Client: The target is a DUF3024 domain-containing protein from Gammaproteobacteria, possibly just one domain of it. Its sequence is: MTVSKLEEMSDRIELAHQRVQKDFQDINPVVGLSRKMRDIGYDVDVIMIDCHSTKRRIILLLHDDSPNTVRYQFAFLDKDPGDQYEDISHQELSEQMLYDWMVSYFSKTNL

The starting nanobody, numbered sequentially like the target, is: QVQLQESGGGLVQAGGSLRLSCAASGNITLGLLAGWYRQAPGKEREFVAAIDVFGTIVYADSVKGRFTISRDNAKNTVYLQMNSLKPEDTAVYYCASFLLDYWGQGTQVTVSS

Backbone model:
Amino acid sequence: MTVSKLEEMSDRIELAHQRVQKDFQDINPVVGLSRKMRDIGYDVDVIMIDCHSTKRRIILLLHDDSPNTVRYQFAFLDKDPGDQYEDISHQELSEQMLYDWMVSYFSKTNL
Amino acid sequence: QVQLQESGGGLVQAGGSLRLSCAASGNITLGLLAGWYRQAPGKEREFVAAIDVFGTIVYADSVKGRFTISRDNAKNTVYLQMNSLKPEDTAVYYCASFLLDYWGQGTQVTVSS
């Protein structure tokens, strides 16, 4: 059975999310998968990690034609910073890195 | 709050062309995915075309080859070039920023036979 790139990343995010919630009572992000791009014919999965208290969002794009690369952006819930996406290796975007991103970006001291 | 402003609609004869524009206001861009829906009287809103921030485009089958979507990031604007228009293209056309869930007021396109 082949585990998809989406399933692998979702598992890492879930583990990181659980650790963040245990370690920080004031950081409670919501993780979601957007189907909107798939619904209209794009070959990409969109994961959004939303912190409502800081109005910040981490966006991850998993493109079918680039399965070993994740595009990401540190964004906002109420505005979009535009096309400033960065690339990272799918393999290198570990549970620990996701934990560190959530703690750093969703901390109110970094507003 | 972001406002999307459509322009370029109107009355045109079958076989003619129109170019729709949609501009986002404020300090934000059109976002990851912008495009167009349309709604004819008595029908559900239907997808027409979308362009993502990287330039990748998707069209509904009914408009492929006749409509061209484009995006000018410097002007924070998305365009829909509509060629070879048919009476069944008659609708209110709405610009959208799909992930931010913003919609414009719509612009009427009427194609006479």
């Amino acid at each position: 059975m082949t585990v998809s790139k989406l399933e692998e990343m979702s598992d890492r995010i879930e583990l990181a999310h659980q650790r963040v919630q245990k370690d920080f009572q004031d950081i409670n992000p919501v993780v979601g998968l957007s189907r909107k791009m798939r619904d209209i014919g794009y070959d990409v999965d969109v994961i959004m990690i939303d912190c409502h208290s800081t109005k910040r969002r981490i966006i991850l794009l998993l493109h079918d034609d680039s399965p070993n690369t994740v595009r990401y952006q540190f964004a906002f819930l109420d505005k979009d910073p535009g096309d400033q996406y960065e690339d990272i290796s799918h393999q290198e975007l570990s549970e620990q890195m996701l934990y560190d991103w959530m703690v750093s970006y969703f901390s109110k001291t970094n507003l | 709050q972001v406002q999307l402003q459509e322009s370029g609609g109107g009355l045109v004869q079958a076989g003619g062309s129109l170019r729709l524009s949609c501009a986002a206001s404020g300090n934000i861009t059109l976002g990851l995915l912008a495009g167009w829906y349309r709604q004819a009287p008595g029908k559900e809103r239907e997808f027409v075309a979308a362009i993502d921030v990287f330039g990748t485009i998707v069209y509904a089958d009914s408009v492929k080859g006749r409509f061209t979507i484009s995006r000018d990031n410097a002007k924070n604007t998305v365009y829909l070039q509509m060629n070879s228009l048919k009476p069944e293209d008659t609708a209110v056309y709405y610009c959208a920023s799909f992930l931010l869930d913003y919609w414009g007021q719509g612009t009427q396109v009427t194609v006479s036979s």

What is the site like?

Consultant: It combines the target's hydrophobic Met37, Ile40, Tyr42, Leu61 and Tyr85 with charged residues such as Lys36, Asp80 and Asp83. Every structure and outcome here is a computed prediction, not a laboratory measurement.

Client: Take Gly31Phe/Asp101Gly, with the starting nanobody as the reference. Gly31 grazes target Asp80, and Asp101 forms a salt bridge with target Lys36.

Consultant: Predicted affinity falls sharply, and no reliable pose emerges. A large ring replacing glycine may crowd CDR1, but the two mutations cannot be separated.

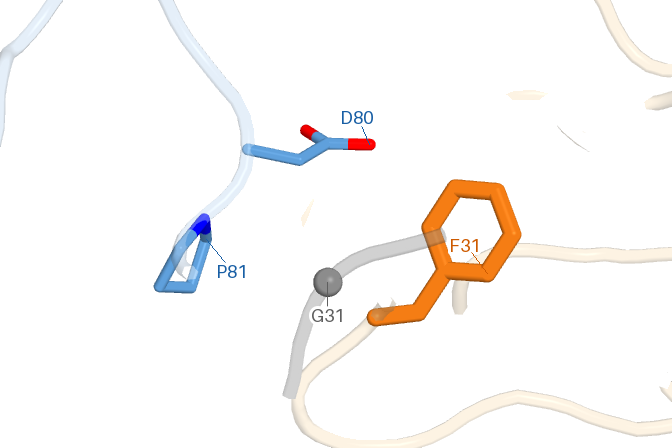
Gly31Phe near target Asp80 and Pro81, with the old side chain gray, the new one orange and target residues blue. Each close-up shows one of several predicted models, with close polar atoms joined by dashes; some don't hold up in repeat predictions, and the text doesn't count them.

Client: What about Leu33Ile/Ala50Lys/Leu100Ile? Leu33 rests against the target's Met37, Ile40 and Tyr42, Ala50 makes a backbone hydrogen bond with its Tyr42, and Leu100 brushes its Leu77 and Asp80.

Consultant: The candidate has no convincing placement, and predicted affinity falls steeply. Lysine may be too long and charged for such hydrophobic surroundings.

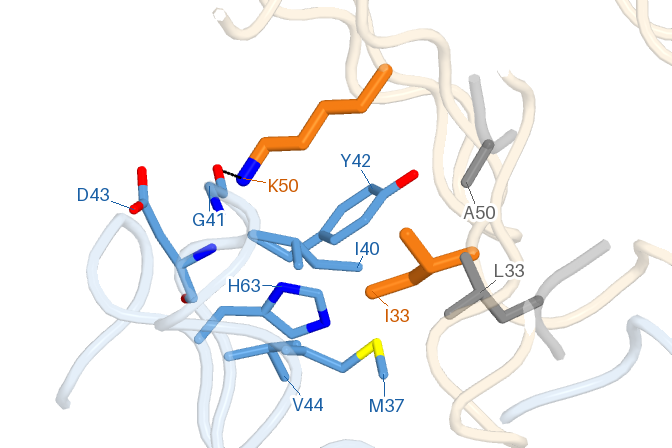
Leu33Ile and Ala50Lys with target Met37, Ile40 and Tyr42.

Client: And Ile28Ser? Ile28 only skims target Lys79.

Consultant: Predicted affinity holds about level, so the reference stays. Serine skims target Asp80 instead, and binder Thr29 loses its hydrogen bond to that residue's backbone. Position 28 seems peripheral.

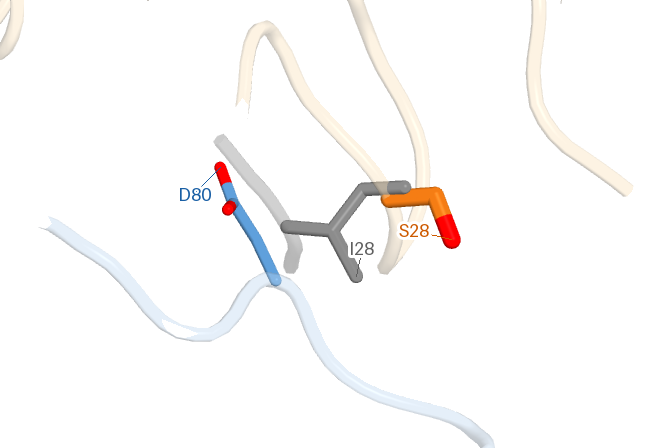
Ile28Ser near target Asp80, with the old binder laid onto the new pose.

Client: In Leu33Ile/Asp52Tyr, both original residues lean on target Tyr42, Asp52 with a backbone hydrogen bond too.

Consultant: Predicted affinity falls a long way, leaving the pose uncertain. Branching near the backbone at 33 or a bulky ring at 52 could spoil the fit around that tyrosine.

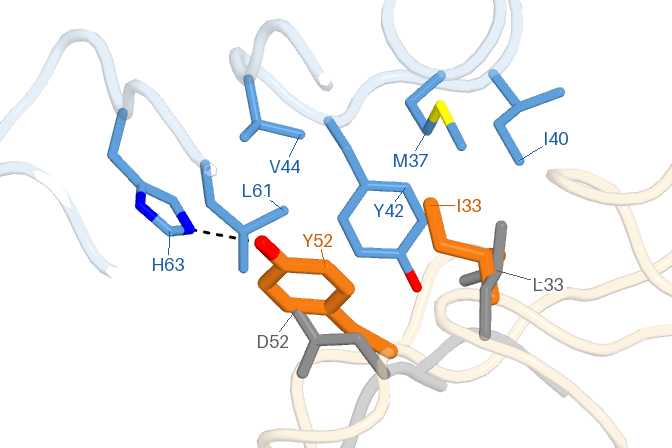
Asp52Tyr and Leu33Ile with target Met37, Ile40 and Tyr42.

Client: How does Val53His/Phe54Leu fare? Val53 contacts the target's Asp83 and Tyr85, and Phe54 its Leu61, Arg71 and Tyr85.

Consultant: Predicted affinity falls, with no dependable pose. Leucine lacks the flat face that probably suits the target's arginine and tyrosine, though histidine may share the blame.

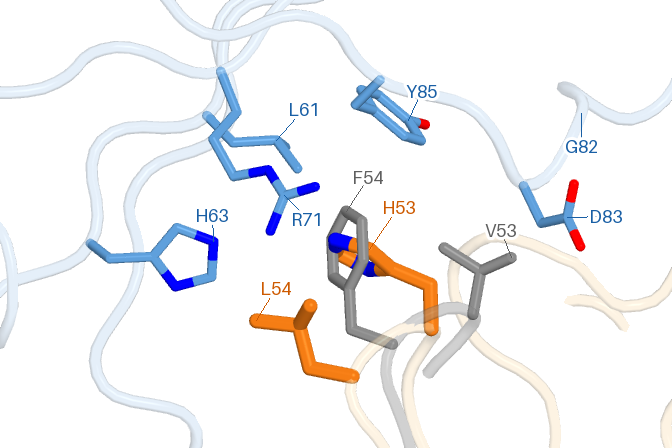
Phe54Leu and Val53His with target Leu61, Arg71, Asp83 and Tyr85.

Client: Leu100 has only glancing contact with target Leu77 and Asp80. What does Leu100Asn do?

Consultant: It leaves predicted affinity about the same and is not kept. Asparagine just reaches target Arg57, and a few contacts shuffle elsewhere. This edge position apparently tolerates a polar side chain.

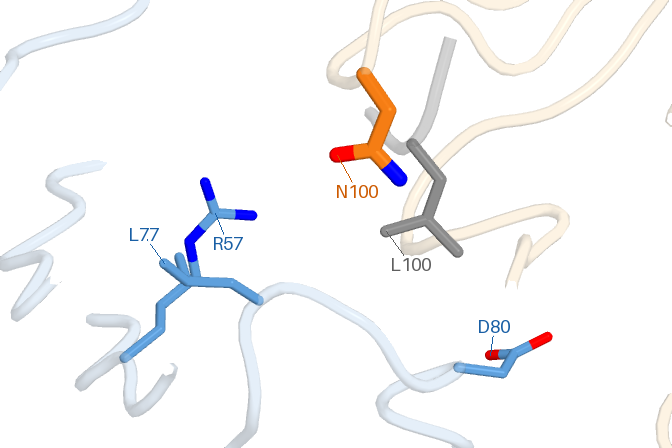
Leu100Asn with target Arg57, Leu77 and Asp80.

Client: Consider Leu32Lys/Val53Tyr. Leu32 nestles among the target's Met37, Leu61 and Tyr85, with a backbone hydrogen bond to its Asp80. Val53 also meets that Tyr85.

Consultant: There is a large fall in predicted affinity, and the binder finds no settled position. Burying a charge among hydrophobic residues is usually costly, and tyrosine may overfill position 53.

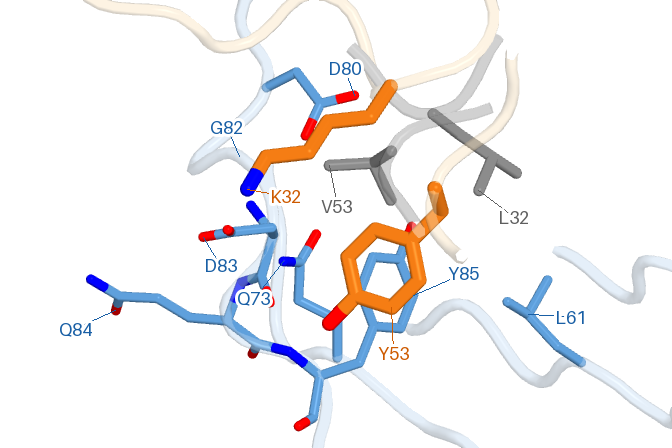
Leu32Lys and Val53Tyr laid onto the reference pose, with target Leu61, Asp80, Asp83 and Tyr85.

Client: And Gly31Arg/Leu32Val/Tyr102Phe? Leu32 occupies that hydrophobic patch, while Gly31 and Tyr102 graze target Asp80 and Asp78, respectively.

Consultant: Predicted affinity falls heavily, and the arrangement is unresolved. Valine may be too short to fill the patch, or arginine too large to replace glycine.

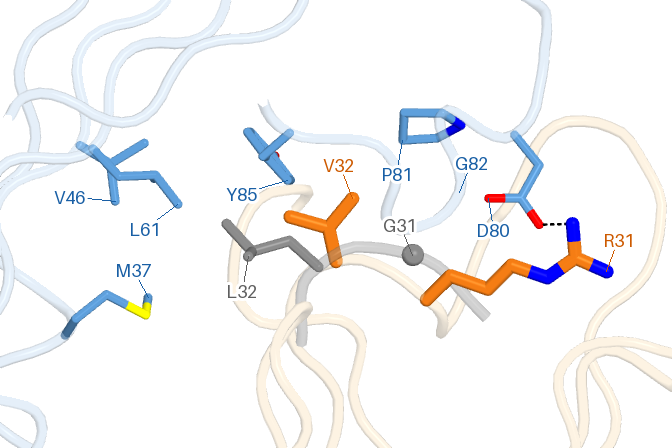
Leu32Val and Gly31Arg with target Met37, Leu61, Asp80 and Tyr85.

Client: Asp101Tyr replaces the salt bridge partner of target Lys36. What follows?

Consultant: Predicted affinity hardly moves, and the reference stands. Tyrosine makes no lasting target contact, while the binder's contacts around target Tyr42 rearrange. The salt bridge seems dispensable, as exposed ones often are.

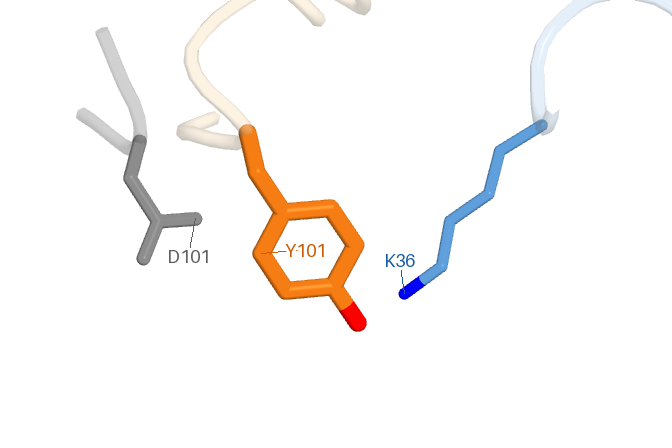
Asp101Tyr near target Lys36.

Client: What of Asp52Asn/Phe54Leu/Leu99Tyr? Asp52 lies against the target's Tyr42, Phe54 against its Leu61, Arg71 and Tyr85, and Leu99 just reaches its Ser34 and Lys36.

Consultant: No trustworthy pose appears, and predicted affinity falls sharply. Losing the ring at 54 is again a suspect, though again not isolated.

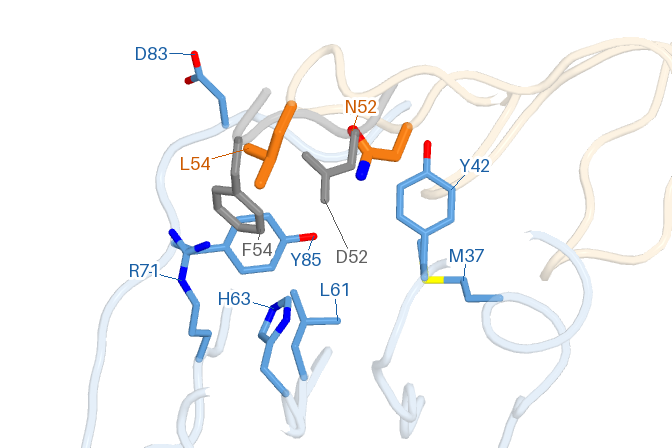
Phe54Leu and Asp52Asn with target Tyr42, Leu61, Arg71 and Tyr85.

Client: Thr56 touches target Tyr42 and makes a backbone hydrogen bond with it. How about Thr56Pro?

Consultant: That mutation alone makes predicted affinity fall steeply, with no clear pose. Proline restricts the backbone and lacks an amide hydrogen, so it probably distorts CDR2.

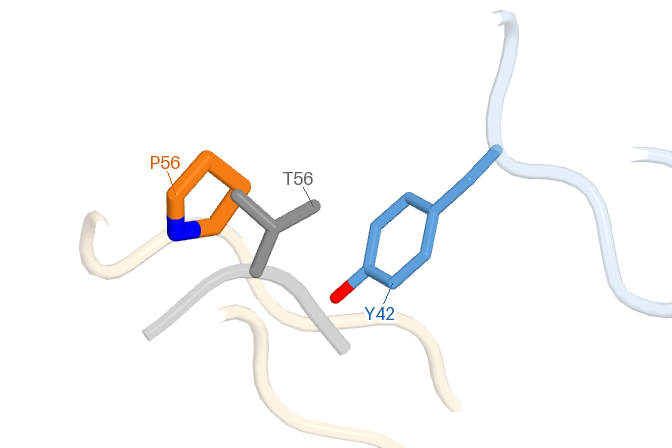
Thr56Pro beside target Tyr42.

Client: And Leu99Met, where leucine makes only light contact with target Ser34 and Lys36?

Consultant: Predicted affinity rises, and this candidate becomes the reference. Methionine settles against target Lys36, and binder Val58 gains contact with target Ile40. The longer, unbranched side chain probably reaches surface that leucine misses.

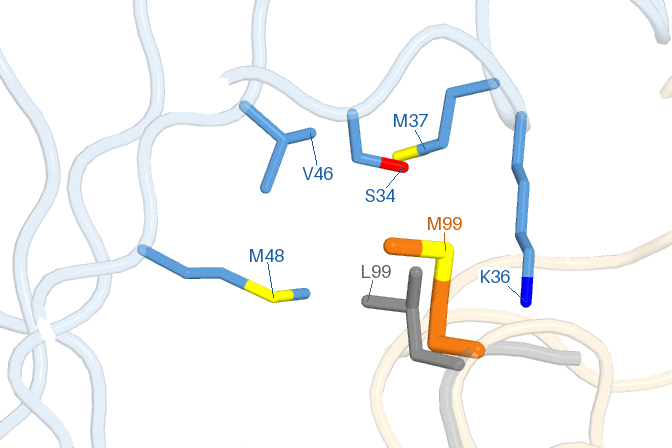
Leu99Met with target Ser34, Lys36 and Met37.

Client: How does Asp52Gln/Phe54Leu/Val58Glu compare? Asp52 and Val58 both touch the target's Tyr42, Val58 also its Ile40, and Phe54 still covers its Leu61, Arg71 and Tyr85.

Consultant: Predicted affinity falls far below the reference, without a credible pose. Besides removing the ring, this candidate puts a charge where valine meets hydrophobic surface, and either could hurt.

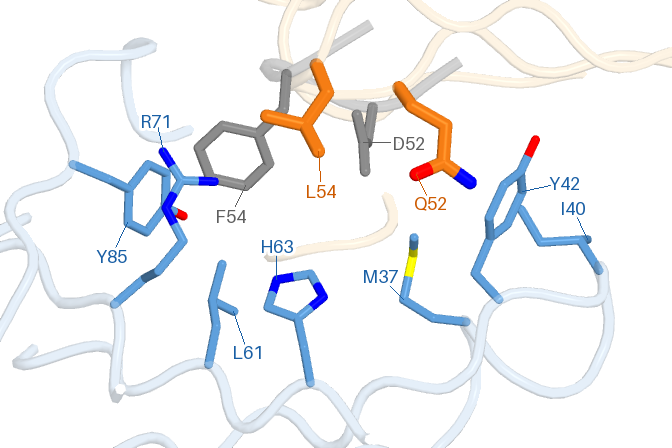
Phe54Leu and Asp52Gln with target Tyr42, Leu61, Arg71 and Tyr85.

Client: What does Thr56Lys do, given threonine's packing and backbone bond with target Tyr42?

Consultant: Predicted affinity is essentially unchanged, so it is not adopted. Lysine preserves both contacts, presumably because, unlike proline, it leaves the backbone undisturbed.

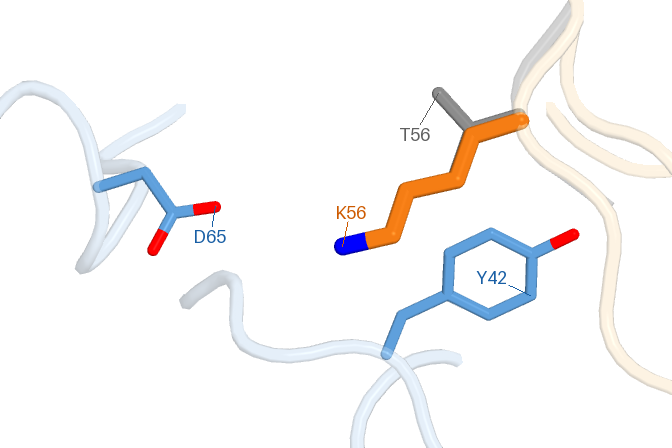
Thr56Lys with target Tyr42 and Asp65.

Client: Take Val53Thr/Ile57Thr. Val53 sits against the target's Asp83 and Tyr85, and Ile57 brushes its Tyr42.

Consultant: Predicted affinity rises, making this the reference, with Leu99Met retained. Thr53 touches the target's Gly82 and Tyr85 and hydrogen bonds to that glycine's backbone, while Thr57 remains marginal. A hydroxyl on a valine-sized side chain plausibly suits this polar loop, although neither mutation appears alone.

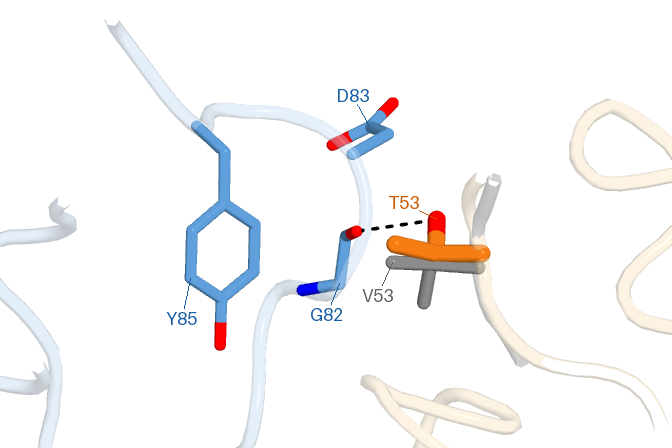
Val53Thr with target Gly82, Asp83 and Tyr85.

Client: And Thr56Lys/Ser97Ala/Asp101Arg? Thr56 lies on target Tyr42, Ser97 has no persistent target contact, and Asp101 pairs with target Lys36.

Consultant: Predicted affinity falls, and the reference stays. The pose shifts and Lys56 forms a salt bridge with target Asp65, while Ala97 and Arg101 make no stable contact. CDR1 loses hydrogen bonds to target Asp80 and packing on target Ile40, which may outweigh the gain here.

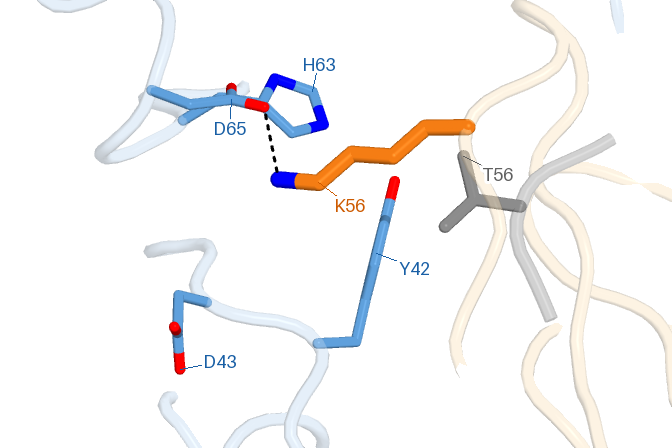
Thr56Lys with target Tyr42, His63 and Asp65.

Client: What about Phe98Ile/Asp101Arg? Phe98 presses on target Ile40 and makes a backbone hydrogen bond with target Lys36, Asp101's partner.

Consultant: The fall in predicted affinity is large. Ile98 only grazes those two residues, and Arg101 sits close to the like-charged lysine. Lost packing plus repulsion is the likely explanation.

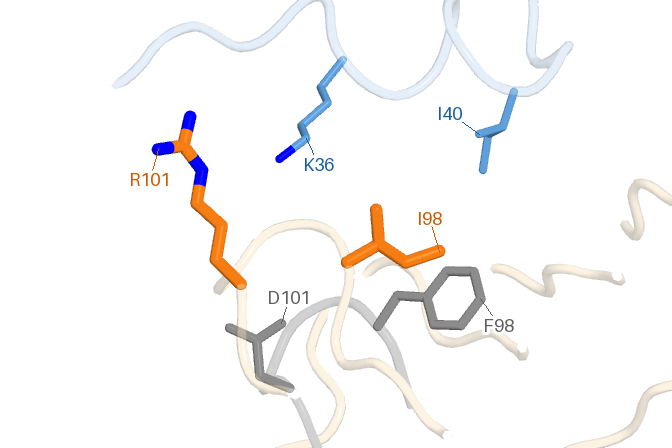
Phe98Ile and Asp101Arg with target Lys36 and Ile40.

Client: In Ala50Tyr/Met99Glu, Ala50 starts with a backbone bond to target Tyr42, and Met99 lies along target Lys36. What happens?

Consultant: Predicted affinity falls sharply, and the placement is unreliable. Tyrosine may not fit alanine's space, and glutamate gives up hydrophobic packing despite a charge that complements lysine.

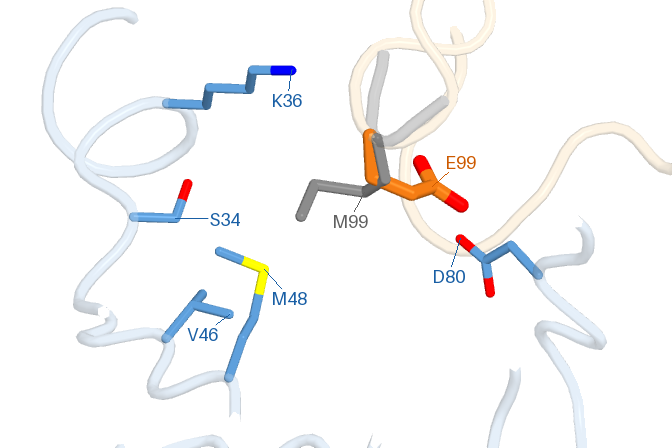
Met99Glu laid onto the reference pose, with target Ser34, Lys36 and Met48.

Client: And Thr56Lys/Phe98Ile/Asp101Arg? The original residues contact the target's Tyr42, Ile40 and Lys36, respectively.

Consultant: Predicted affinity rises, and all three are kept. The pose shifts: Lys56 forms a salt bridge with target Asp65, Ile98 skims target Ile40, and Arg101 has no steady contact. Binder Asp52 and Thr53 gain hydrogen bonds to target Tyr42 and the target Asp83 backbone, respectively.

Lys56 is all that distinguishes this from Phe98Ile/Asp101Arg, so it matters in this background, perhaps by anchoring a pose that relieves the repulsion. Yet Thr56Lys/Ser97Ala/Asp101Arg shows the same salt bridge and the same CDR1 losses, and the contacts do not explain their opposite outcomes.

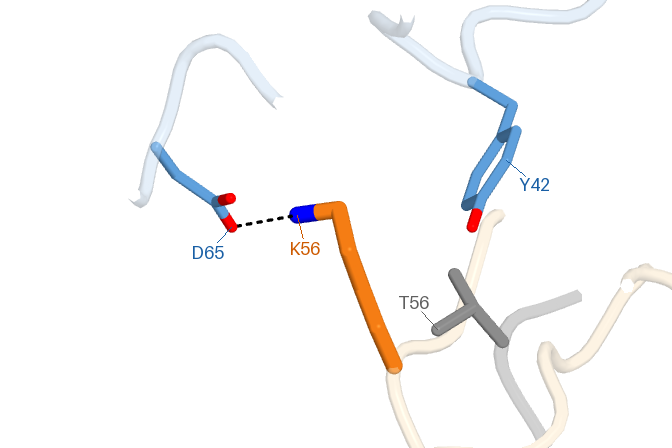
Thr56Lys with target Tyr42 and Asp65.

Client: Which design comes out best overall?

Consultant: That last candidate, carrying Val53Thr/Thr56Lys/Ile57Thr/Phe98Ile/Asp101Arg/Leu99Met. Its interface is confidently modelled, and its predicted affinity is far above the start's. Its sequence is: QVQLQESGGGLVQAGGSLRLSCAASGNITLGLLAGWYRQAPGKEREFVAAIDTFGKTVYADSVKGRFTISRDNAKNTVYLQMNSLKPEDTAVYYCASIMLRYWGQGTQVTVSS

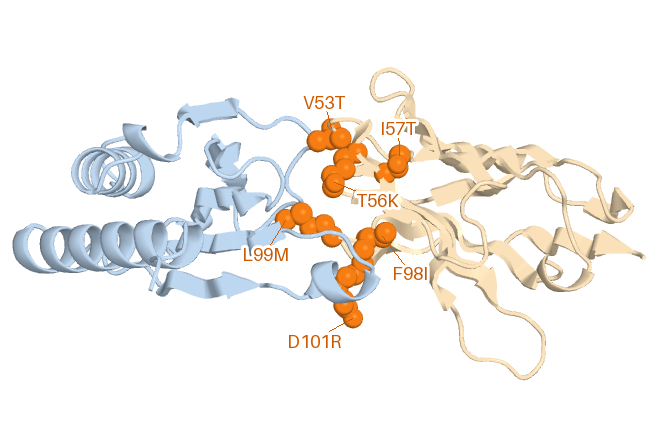
The final complex, target pale blue and binder pale orange, with side chains that differ from the start as orange spheres.

Client: So what does this target want from a binder?

Consultant: The predictions favor a hydrophobic center. Binder Leu32 and Leu33 cover the target's Met37 and Tyr42, with Leu32 also reaching its Leu61 and Tyr85. Binder Phe54 lays a ring against target Arg71 and Tyr85, Phe47 meets target Ile40, Val58 meets target Tyr42, and the flexible Met99 ends up on target Met37.

Around that center they favor well-placed polar groups: Asp52 bonding to target Tyr42, a small hydroxyl-bearing residue at 53 for the target's loop backbone, and lysine at 56 for target Asp65, though only alongside suitable CDR3 mutations. The binder's own Arg71 pairs with target Asp83, and its Tyr102 hydrogen bonds to target Asp80.

They disfavor proline at 56. More tentatively, since these mutations only come in combinations, they disfavor bulk at 31 and 50, charge at 32 and 58, replacing Leu33 or Asp52, losing the ring at 54, and a positive charge held close to target Lys36.